# Notebook: redesigning a three-helix minibinder against the Spo0A C-terminal domain

## The starting design and how it sits

The target is the C-terminal domain of sporulation initiation factor Spo0A from Eubacteriales, a part of the protein that binds DNA in spore-forming bacteria.

Target sequence: MEKSERIIRTIIGAEKANTHALALSVEVMADLLFRQKIPMDDIYVGSDVYPVVAKRSGKSLTAATRQIERTANLCLDALHSPLAKQYIGRTISARPTPRMLIIYLAFYVHFDKPFFEVIQEHPSLLF

The binder is a 63-residue minibinder built from three helices.

Starting design: MKNIDKEMEELLKFLENGGISKKRIKFLEKFVKQMLEIFKEDNGDKKFIEFLERVQKALKELQ

Everything reported here about structure or binding was computed by a model; nothing was measured at the bench.

In the modelled complex, all three binder helices met the target. Helix 1 placed I4 against target residues E121 and P123, E7 beside P123 and S124 with hydrogen bonds to S124, and L11 on F127. Helix 2 carried the longest stretch of contacts. Its R24 paired with the acid D41, its F31 lay on M40 and L126, and its F39 covered F116, I119 and Q120. Near the end of that helix, E41 and D42 faced the target's R90. Helix 3 added F48 on I119 and Q120, F51 on P123 and F127, and V55 on F127. The target's F127 was thus a shared greasy centre, touched from every helix, with charged and polar groups around it.

Each step below tried one or two replacements on the template, meaning the best design so far. The template changed only when a new version ranked better.

## F31L

F31 sits in helix 2, where its ring rested on the target's M40 and L126. The replacement was F31->L, a smaller side chain that is still greasy but has no ring.

Against the template, F31->L likely tied on predicted binding, and the template stayed as it was. L31 made only faint contact with M40 and L126. Elsewhere, the binder's L11 gained contact with P123 and S124, and M35 reached F115. Those gains may have offset the weaker grip at position 31.

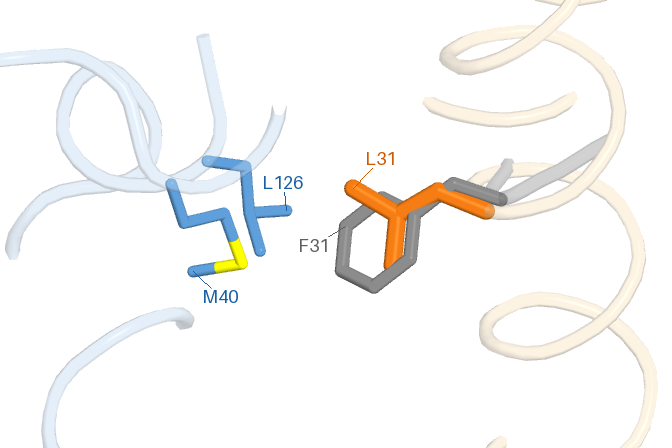
Close-up of F31L, with the old side chain in gray, the new one in orange and target residues M40 and L126 in blue. These views use one predicted model apiece and draw its polar contacts as dashes; the discussion ignores those that don't recur across predictions.

## F51Y

F51 in helix 3 lay against the target's P123 and F127. F51->Y kept the aromatic ring and added a hydroxyl group.

A quick pass on F51->Y suggested that it hurt predicted binding, so F51 stayed in the template. The model could not settle on a position for Y51, leaving no dependable contacts to read. A likely reason is that the polar hydroxyl was poorly suited to a spot lined by a proline and a phenylalanine.

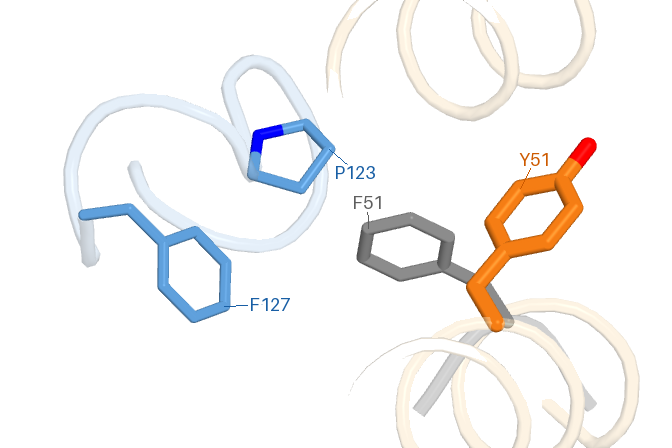
Close-up of F51Y, with target residues P123 and F127 drawn.

## I4F

I4, near the start of helix 1, touched the target's E121 and P123. I4->F swapped a compact branched side chain for a larger, flat aromatic one.

What I4->F did, basically, was reduce predicted binding, and the template kept I4. F4 still met P123 but no longer touched E121. The bulkier ring probably fitted this edge of the site less well than isoleucine did.

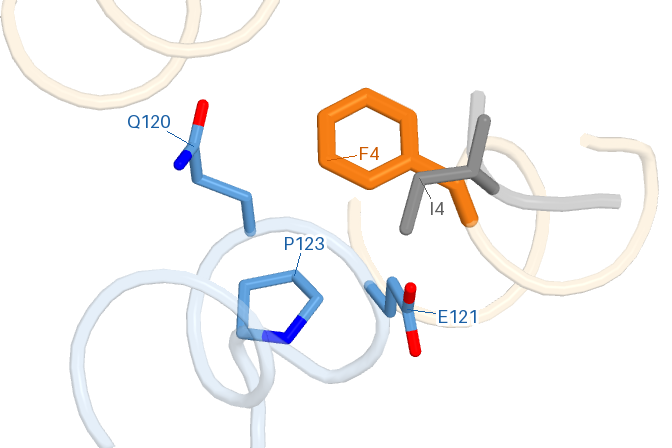
Close-up of I4F, with target residues Q120, E121 and P123 drawn.

## E7W

E7 in helix 1 sat beside the target's P123 and S124. Its side chain made hydrogen bonds to both the backbone and the side chain of S124. E7->W replaced that small acid with a large, mostly nonpolar ring system.

Against the template, E7->W likely lost on predicted binding, and by a wide margin, so E7 was retained. W7 had no position the model could trust. The probable cost was the pair of hydrogen bonds to S124, which tryptophan is poorly equipped to replace.

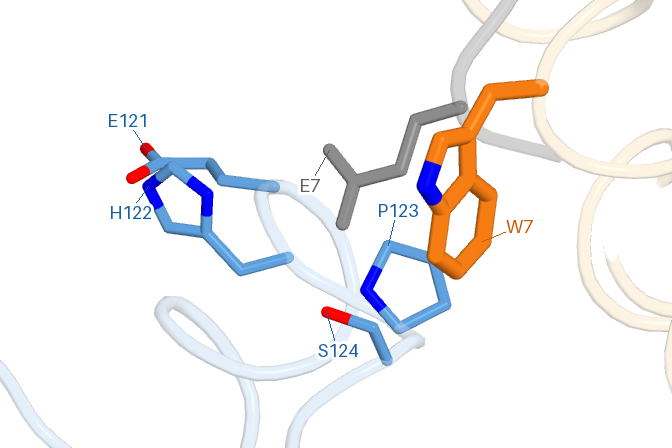
Close-up of E7W, with target residues E121, H122, P123 and S124 drawn.

## L28I with I38K

Two helix 2 positions changed together. L28 touched the target's D41 and F127, and L28->I altered only the branching of a greasy side chain. I38 lay on R90 and F116, and I38->K put a long, positively charged chain there.

A quick pass on the pair suggested that it hurt predicted binding, and neither replacement was kept. I28 held both of its predecessor's contacts. K38 gave up R90 and F116 for a hydrogen bond to the backbone of T91. L11 gained S124, while V32 and F51 both lost F127. Placing a positive charge near the target's positive R90 is a plausible problem, but the two changes were not tested apart.

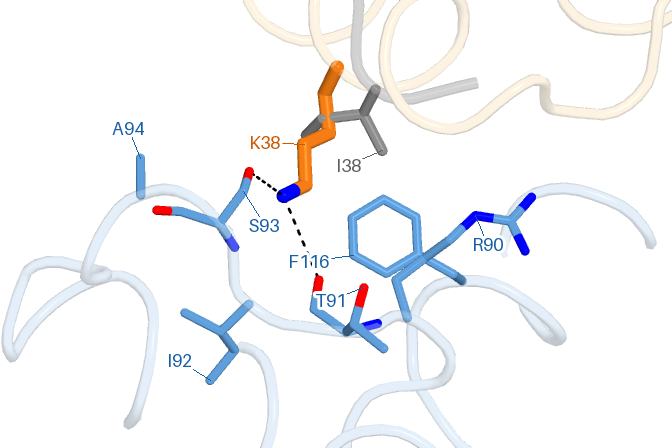
Close-up of I38K, with target residues R90, T91, I92, S93, A94 and F116 drawn.

## F51H

This step returned to F51, still resting on the target's P123 and F127. F51->H offered a smaller ring that is much more polar.

What F51->H did, basically, was reduce predicted binding, and F51 stayed. As with tyrosine, the model gave no reliable placement for the new side chain. Histidine's polarity is the likely drawback in such greasy surroundings.

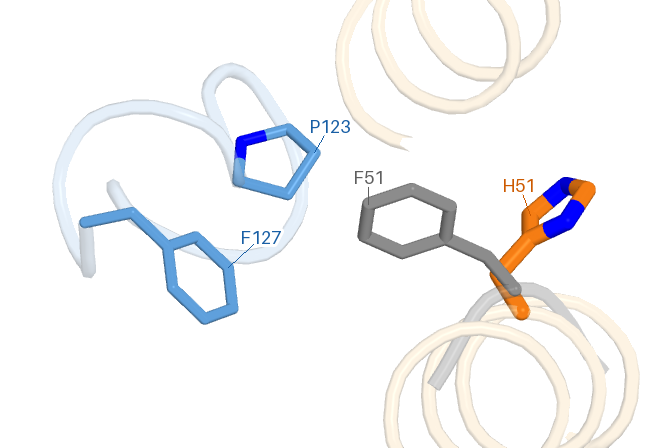
Close-up of F51H, with target residues P123 and F127 drawn.

## V32M with V55W

V32 in helix 2 and V55 in helix 3 both touched the target's F127. V32->M brought a longer, more flexible chain, and V55->W a very large aromatic one.

Against the template, the pair likely lost on predicted binding, so both valines remained. M32 and W55 each kept contact with F127, and L11 gained S124. The contacts therefore don't explain the drop. Added bulk around F127 may have cost something, though the result can't be assigned to either replacement.

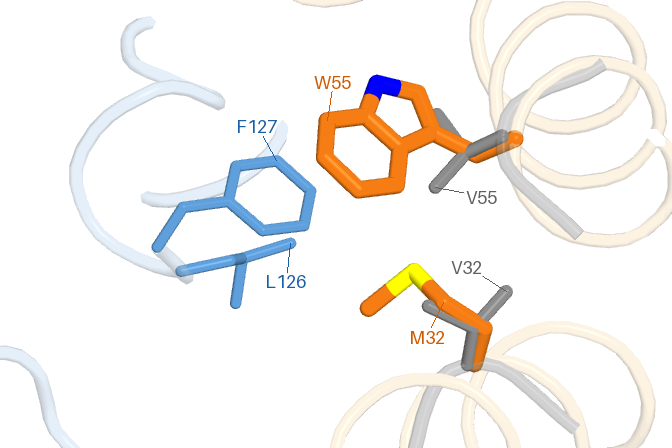
Close-up of V32M and V55W, with target residues L126 and F127 drawn.

## L11W

L11 in helix 1 also rested on the target's F127. L11->W tried a much larger side chain at that point.

A quick pass on L11->W suggested that it hurt predicted binding, and the template kept L11. W11 still touched F127, and F48 picked up contacts with P123 and L126. However, E7 lost its hydrogen bond to the backbone of S124. Tryptophan's size may have disturbed its surroundings more than its extra surface helped.

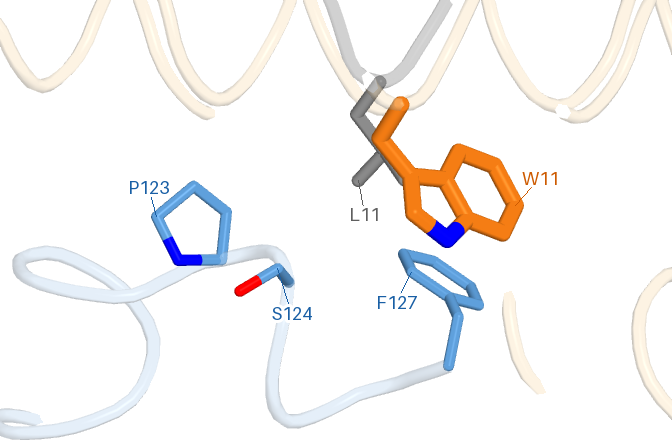
Close-up of L11W, with target residues P123, S124 and F127 drawn.

## F51M

F51 came up again, with its ring on the target's P123 and F127. F51->M kept the position greasy but exchanged the ring for a flexible chain.

What F51->M did, basically, was reduce predicted binding by a large margin, and F51 stayed in place. M51 had no settled position in the model. Methionine is nonpolar, so greasiness alone did not seem to be enough here; the rigid aromatic ring probably matters too.

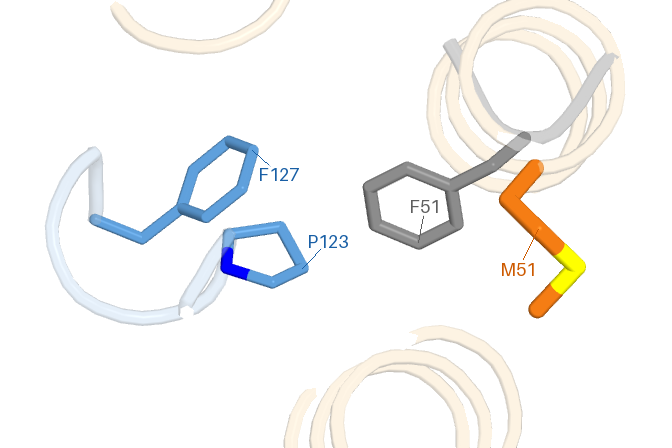
Close-up of F51M, with target residues P123 and F127 drawn.

## I4L with R24I

I4 touched the target's E121 and P123. At the start of helix 2, R24 lay along P39, formed a salt bridge with D41 and made a hydrogen bond to the backbone of F127. I4->L was a modest change of shape, whereas R24->I removed a positive charge.

Against the template, the pair likely lost on predicted binding, and by a wide margin, so both original residues were kept. Neither new side chain had a dependable position. Isoleucine cannot form a salt bridge with D41, which is a reasonable suspect, but I4->L was never tried alone and may have contributed.

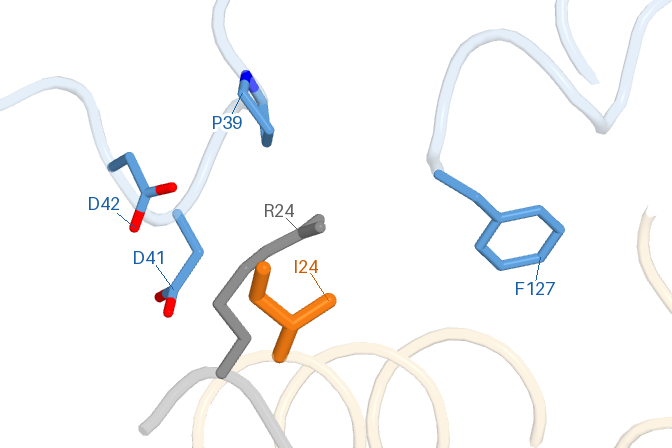
Close-up of R24I, with target residues P39, D41, D42 and F127 drawn.

## D45N

D45 is in the loop between helices 2 and 3, and only grazed the target's Q120. D45->N kept nearly the same size and shape but replaced the negative charge with a neutral amide.

A quick pass on D45->N suggested that it helped predicted binding, and N45 joined the template. N45 made a hydrogen bond to Q120 and rested against it. An uncharged amide is probably a better partner for the target's own neutral amide at this spot.

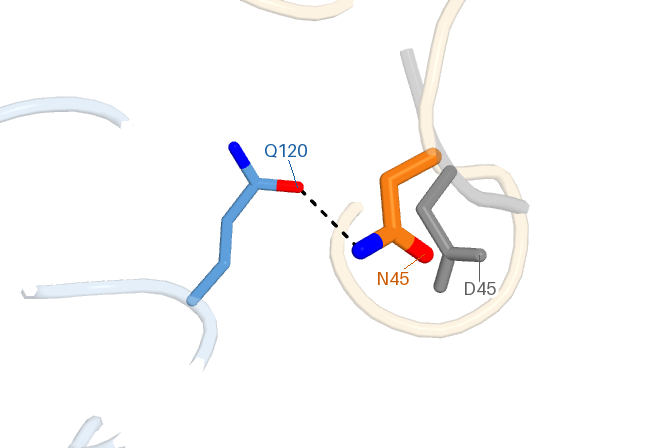
Close-up of D45N, with target residue Q120 drawn.

## L11V

L11 still sat on the target's F127. L11->V trimmed it to a shorter, branched side chain.

What L11->V did, basically, was boost predicted binding, so V11 was carried forward along with N45. V11 kept F127 and added S124. Nearby, K23 formed a hydrogen bond to Y44, and R24 gained a salt bridge with D42. Taken with the tryptophan result, this suggests that a smaller greasy side chain suits position 11.

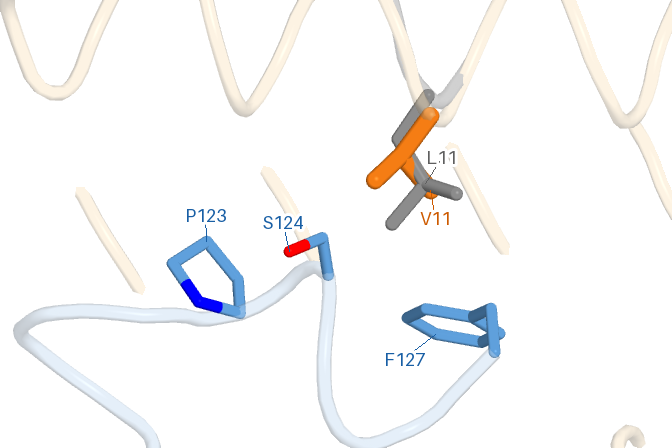
Close-up of L11V, with target residues P123, S124 and F127 drawn.

## N45H

N45, now part of the template, held the target's Q120 through a hydrogen bond and close contact. N45->H kept a polar side chain but made it a ring.

Against the template, N45->H likely lost on predicted binding, and N45 stayed. H45 kept the hydrogen bond to Q120 but not the closer packing. R24 gained contact with D41, and E41 formed a salt bridge with R90, yet neither made up the difference. The compact amide probably matches Q120 better than the ring does.

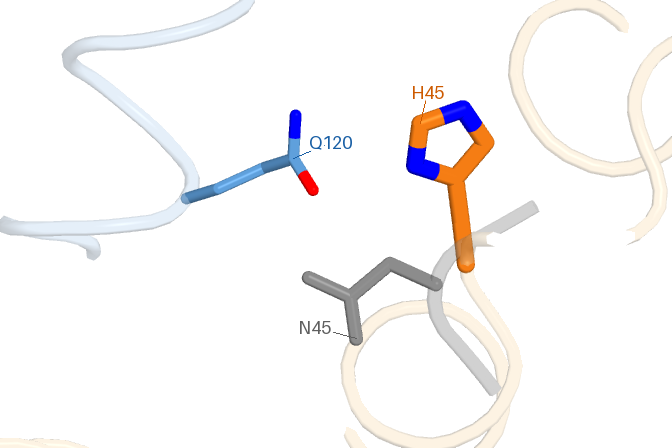
Close-up of N45H, with target residue Q120 drawn.

## K6E

K6 in helix 1 had no steady contact with the target. K6->E reversed its charge from positive to negative.

A quick pass on K6->E suggested that it was neutral for predicted binding, and the template kept K6. E6 made no steady contact either, although R24 gained packing against D41. With no target partner at this position, the charge probably had little to act on.

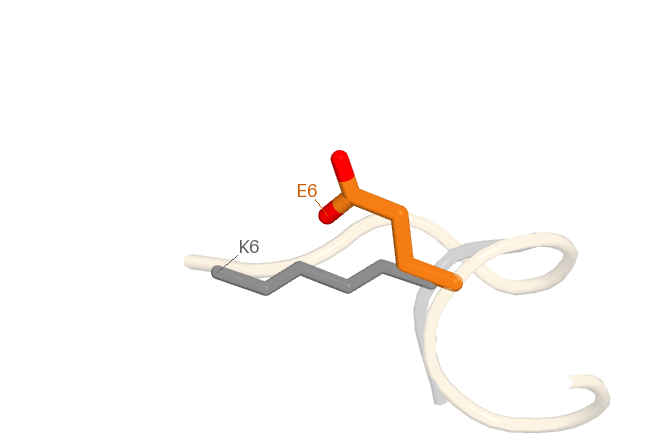
Close-up of K6E, where no target residue is close enough to be drawn.

## F27Y with M35L

Both positions are in helix 2. F27 lay against the target's D41, and F27->Y added a hydroxyl to its ring. M35 touched F116, and M35->L exchanged a flexible chain for a shorter, branched one.

What the pair did, basically, was boost predicted binding, and both replacements entered the template. Y27 kept D41 and gained a hydrogen bond to R99. L35 moved its contact from F116 to I119, and R24 now packed on D41. Tyrosine's new polar contact is a plausible source of the gain, but the two changes were never separated.

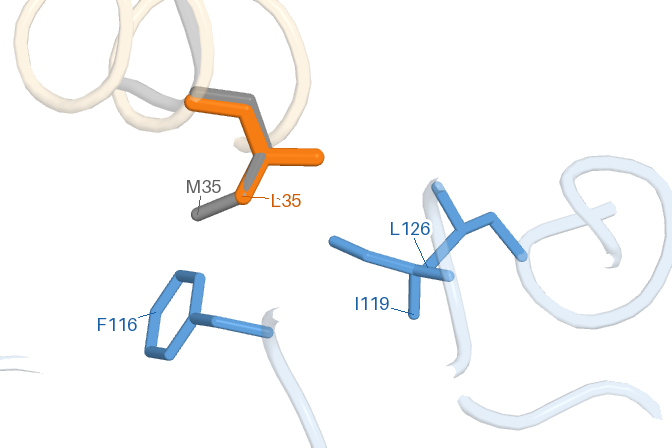
Close-up of M35L, with target residues F116, I119 and L126 drawn.

## R24N

By now R24 touched the target's P39, D41 and D42, with salt bridges to both acids and a hydrogen bond to the backbone of F127. R24->N kept the position polar but made it shorter and neutral.

Against the template, R24->N likely lost on predicted binding, and R24 stayed. N24 made hydrogen bonds to D41 and D42 but lost P39 and the backbone of F127. K23 also let go of Y44, while L35 gained F116 and L126. Hydrogen bonds alone probably did not replace a positive charge facing two acids.

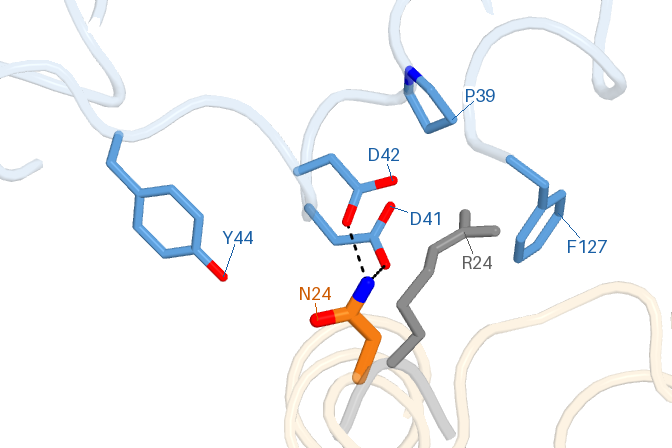
Close-up of R24N, with target residues P39, D41, D42, Y44 and F127 drawn.

## L28Y

L28 in helix 2 lay on the target's D41 and F127. L28->Y introduced a larger aromatic side chain with a hydroxyl.

A quick pass on L28->Y suggested that it hurt predicted binding, so L28 was kept. Y28 held both contacts and added a hydrogen bond to D41. L15 also reached F127, and L35 reached L126. Against that, K23 lost Y44, R24 lost the backbone of F127, and F51 lost F127. The larger ring may have crowded its neighbours.

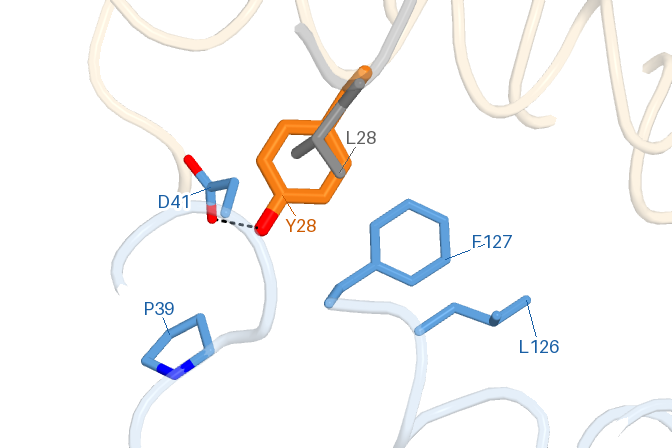
Close-up of L28Y, with target residues P39, D41, L126 and F127 drawn.

## F48L

F48 in helix 3 covered the target's I119 and Q120. F48->L kept the greasy character but removed the ring.

What F48->L did, basically, was reduce predicted binding by a large margin, and the template kept F48. L48 still touched Q120 but lost I119. E7 lost its packing on P123 while gaining a hydrogen bond to H122, and L35 reached L126. The smaller, ringless side chain probably covered too little of this patch.

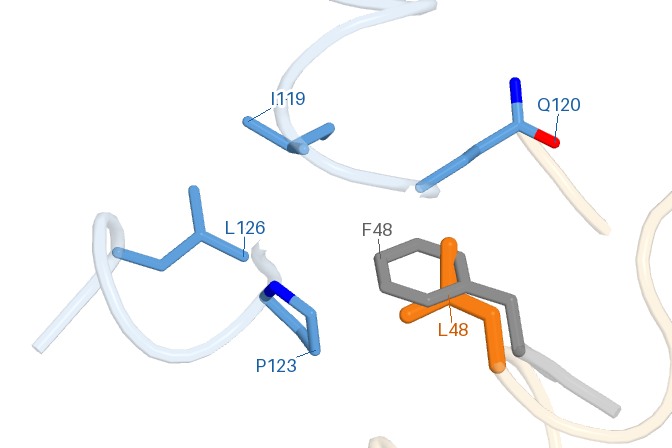
Close-up of F48L, with target residues I119, Q120, P123 and L126 drawn.

## The design that came out on top

The best design overall was the template that emerged from F27->Y with M35->L. It also carried D45->N and L11->V, and it was predicted to bind far better than the starting design. The model was confident in its interface.

Final design: MKNIDKEMEEVLKFLENGGISKKRIKYLEKFVKQLLEIFKEDNGNKKFIEFLERVQKALKELQ

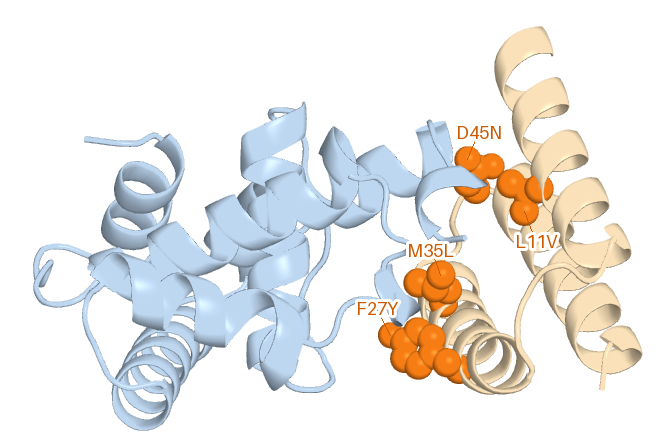
The whole final complex, with the target in pale blue, the binder in pale orange and the side chains that differ from the start shown as orange spheres.

## What this target wants from a binder

The predictions favor a greasy core around the target's F127 and P123, fitted with care rather than simply enlarged. F51 is its most tested position: tyrosine, histidine and methionine all ranked worse, so phenylalanine, both aromatic and nonpolar, is the choice to keep. At position 11, valine ranked above leucine, and tryptophan ranked below it. L28 is best left alone, since tyrosine ranked worse there; isoleucine was tried only alongside I38->K. For V32 and V55, larger side chains are a doubtful bet, known only from a joint test.

Next to that core, the predictions favor phenylalanine at 48 to cover I119 and Q120. Position 31 was more forgiving, with leucine ranking about level. I4 is preferred over phenylalanine near E121 and P123.

The polar rim calls for matched partners. Arginine at 24 suits the acids D41 and D42, and a neutral asparagine fell short. Glutamate at 7 suits S124, where a bulky tryptophan ranked far worse. Asparagine at 45 suits Q120 better than aspartate or histidine. Y27 with L35 is a favored combination whose credit remains shared.

What to avoid, on these predictions, is polarity at position 51, excess bulk at position 11, and loss of the positive charge at position 24. A lysine at 38, near R90, is also suspect, though it was tested only in a pair. F39 and D42 made contacts throughout but were never varied, so their importance remains an open question.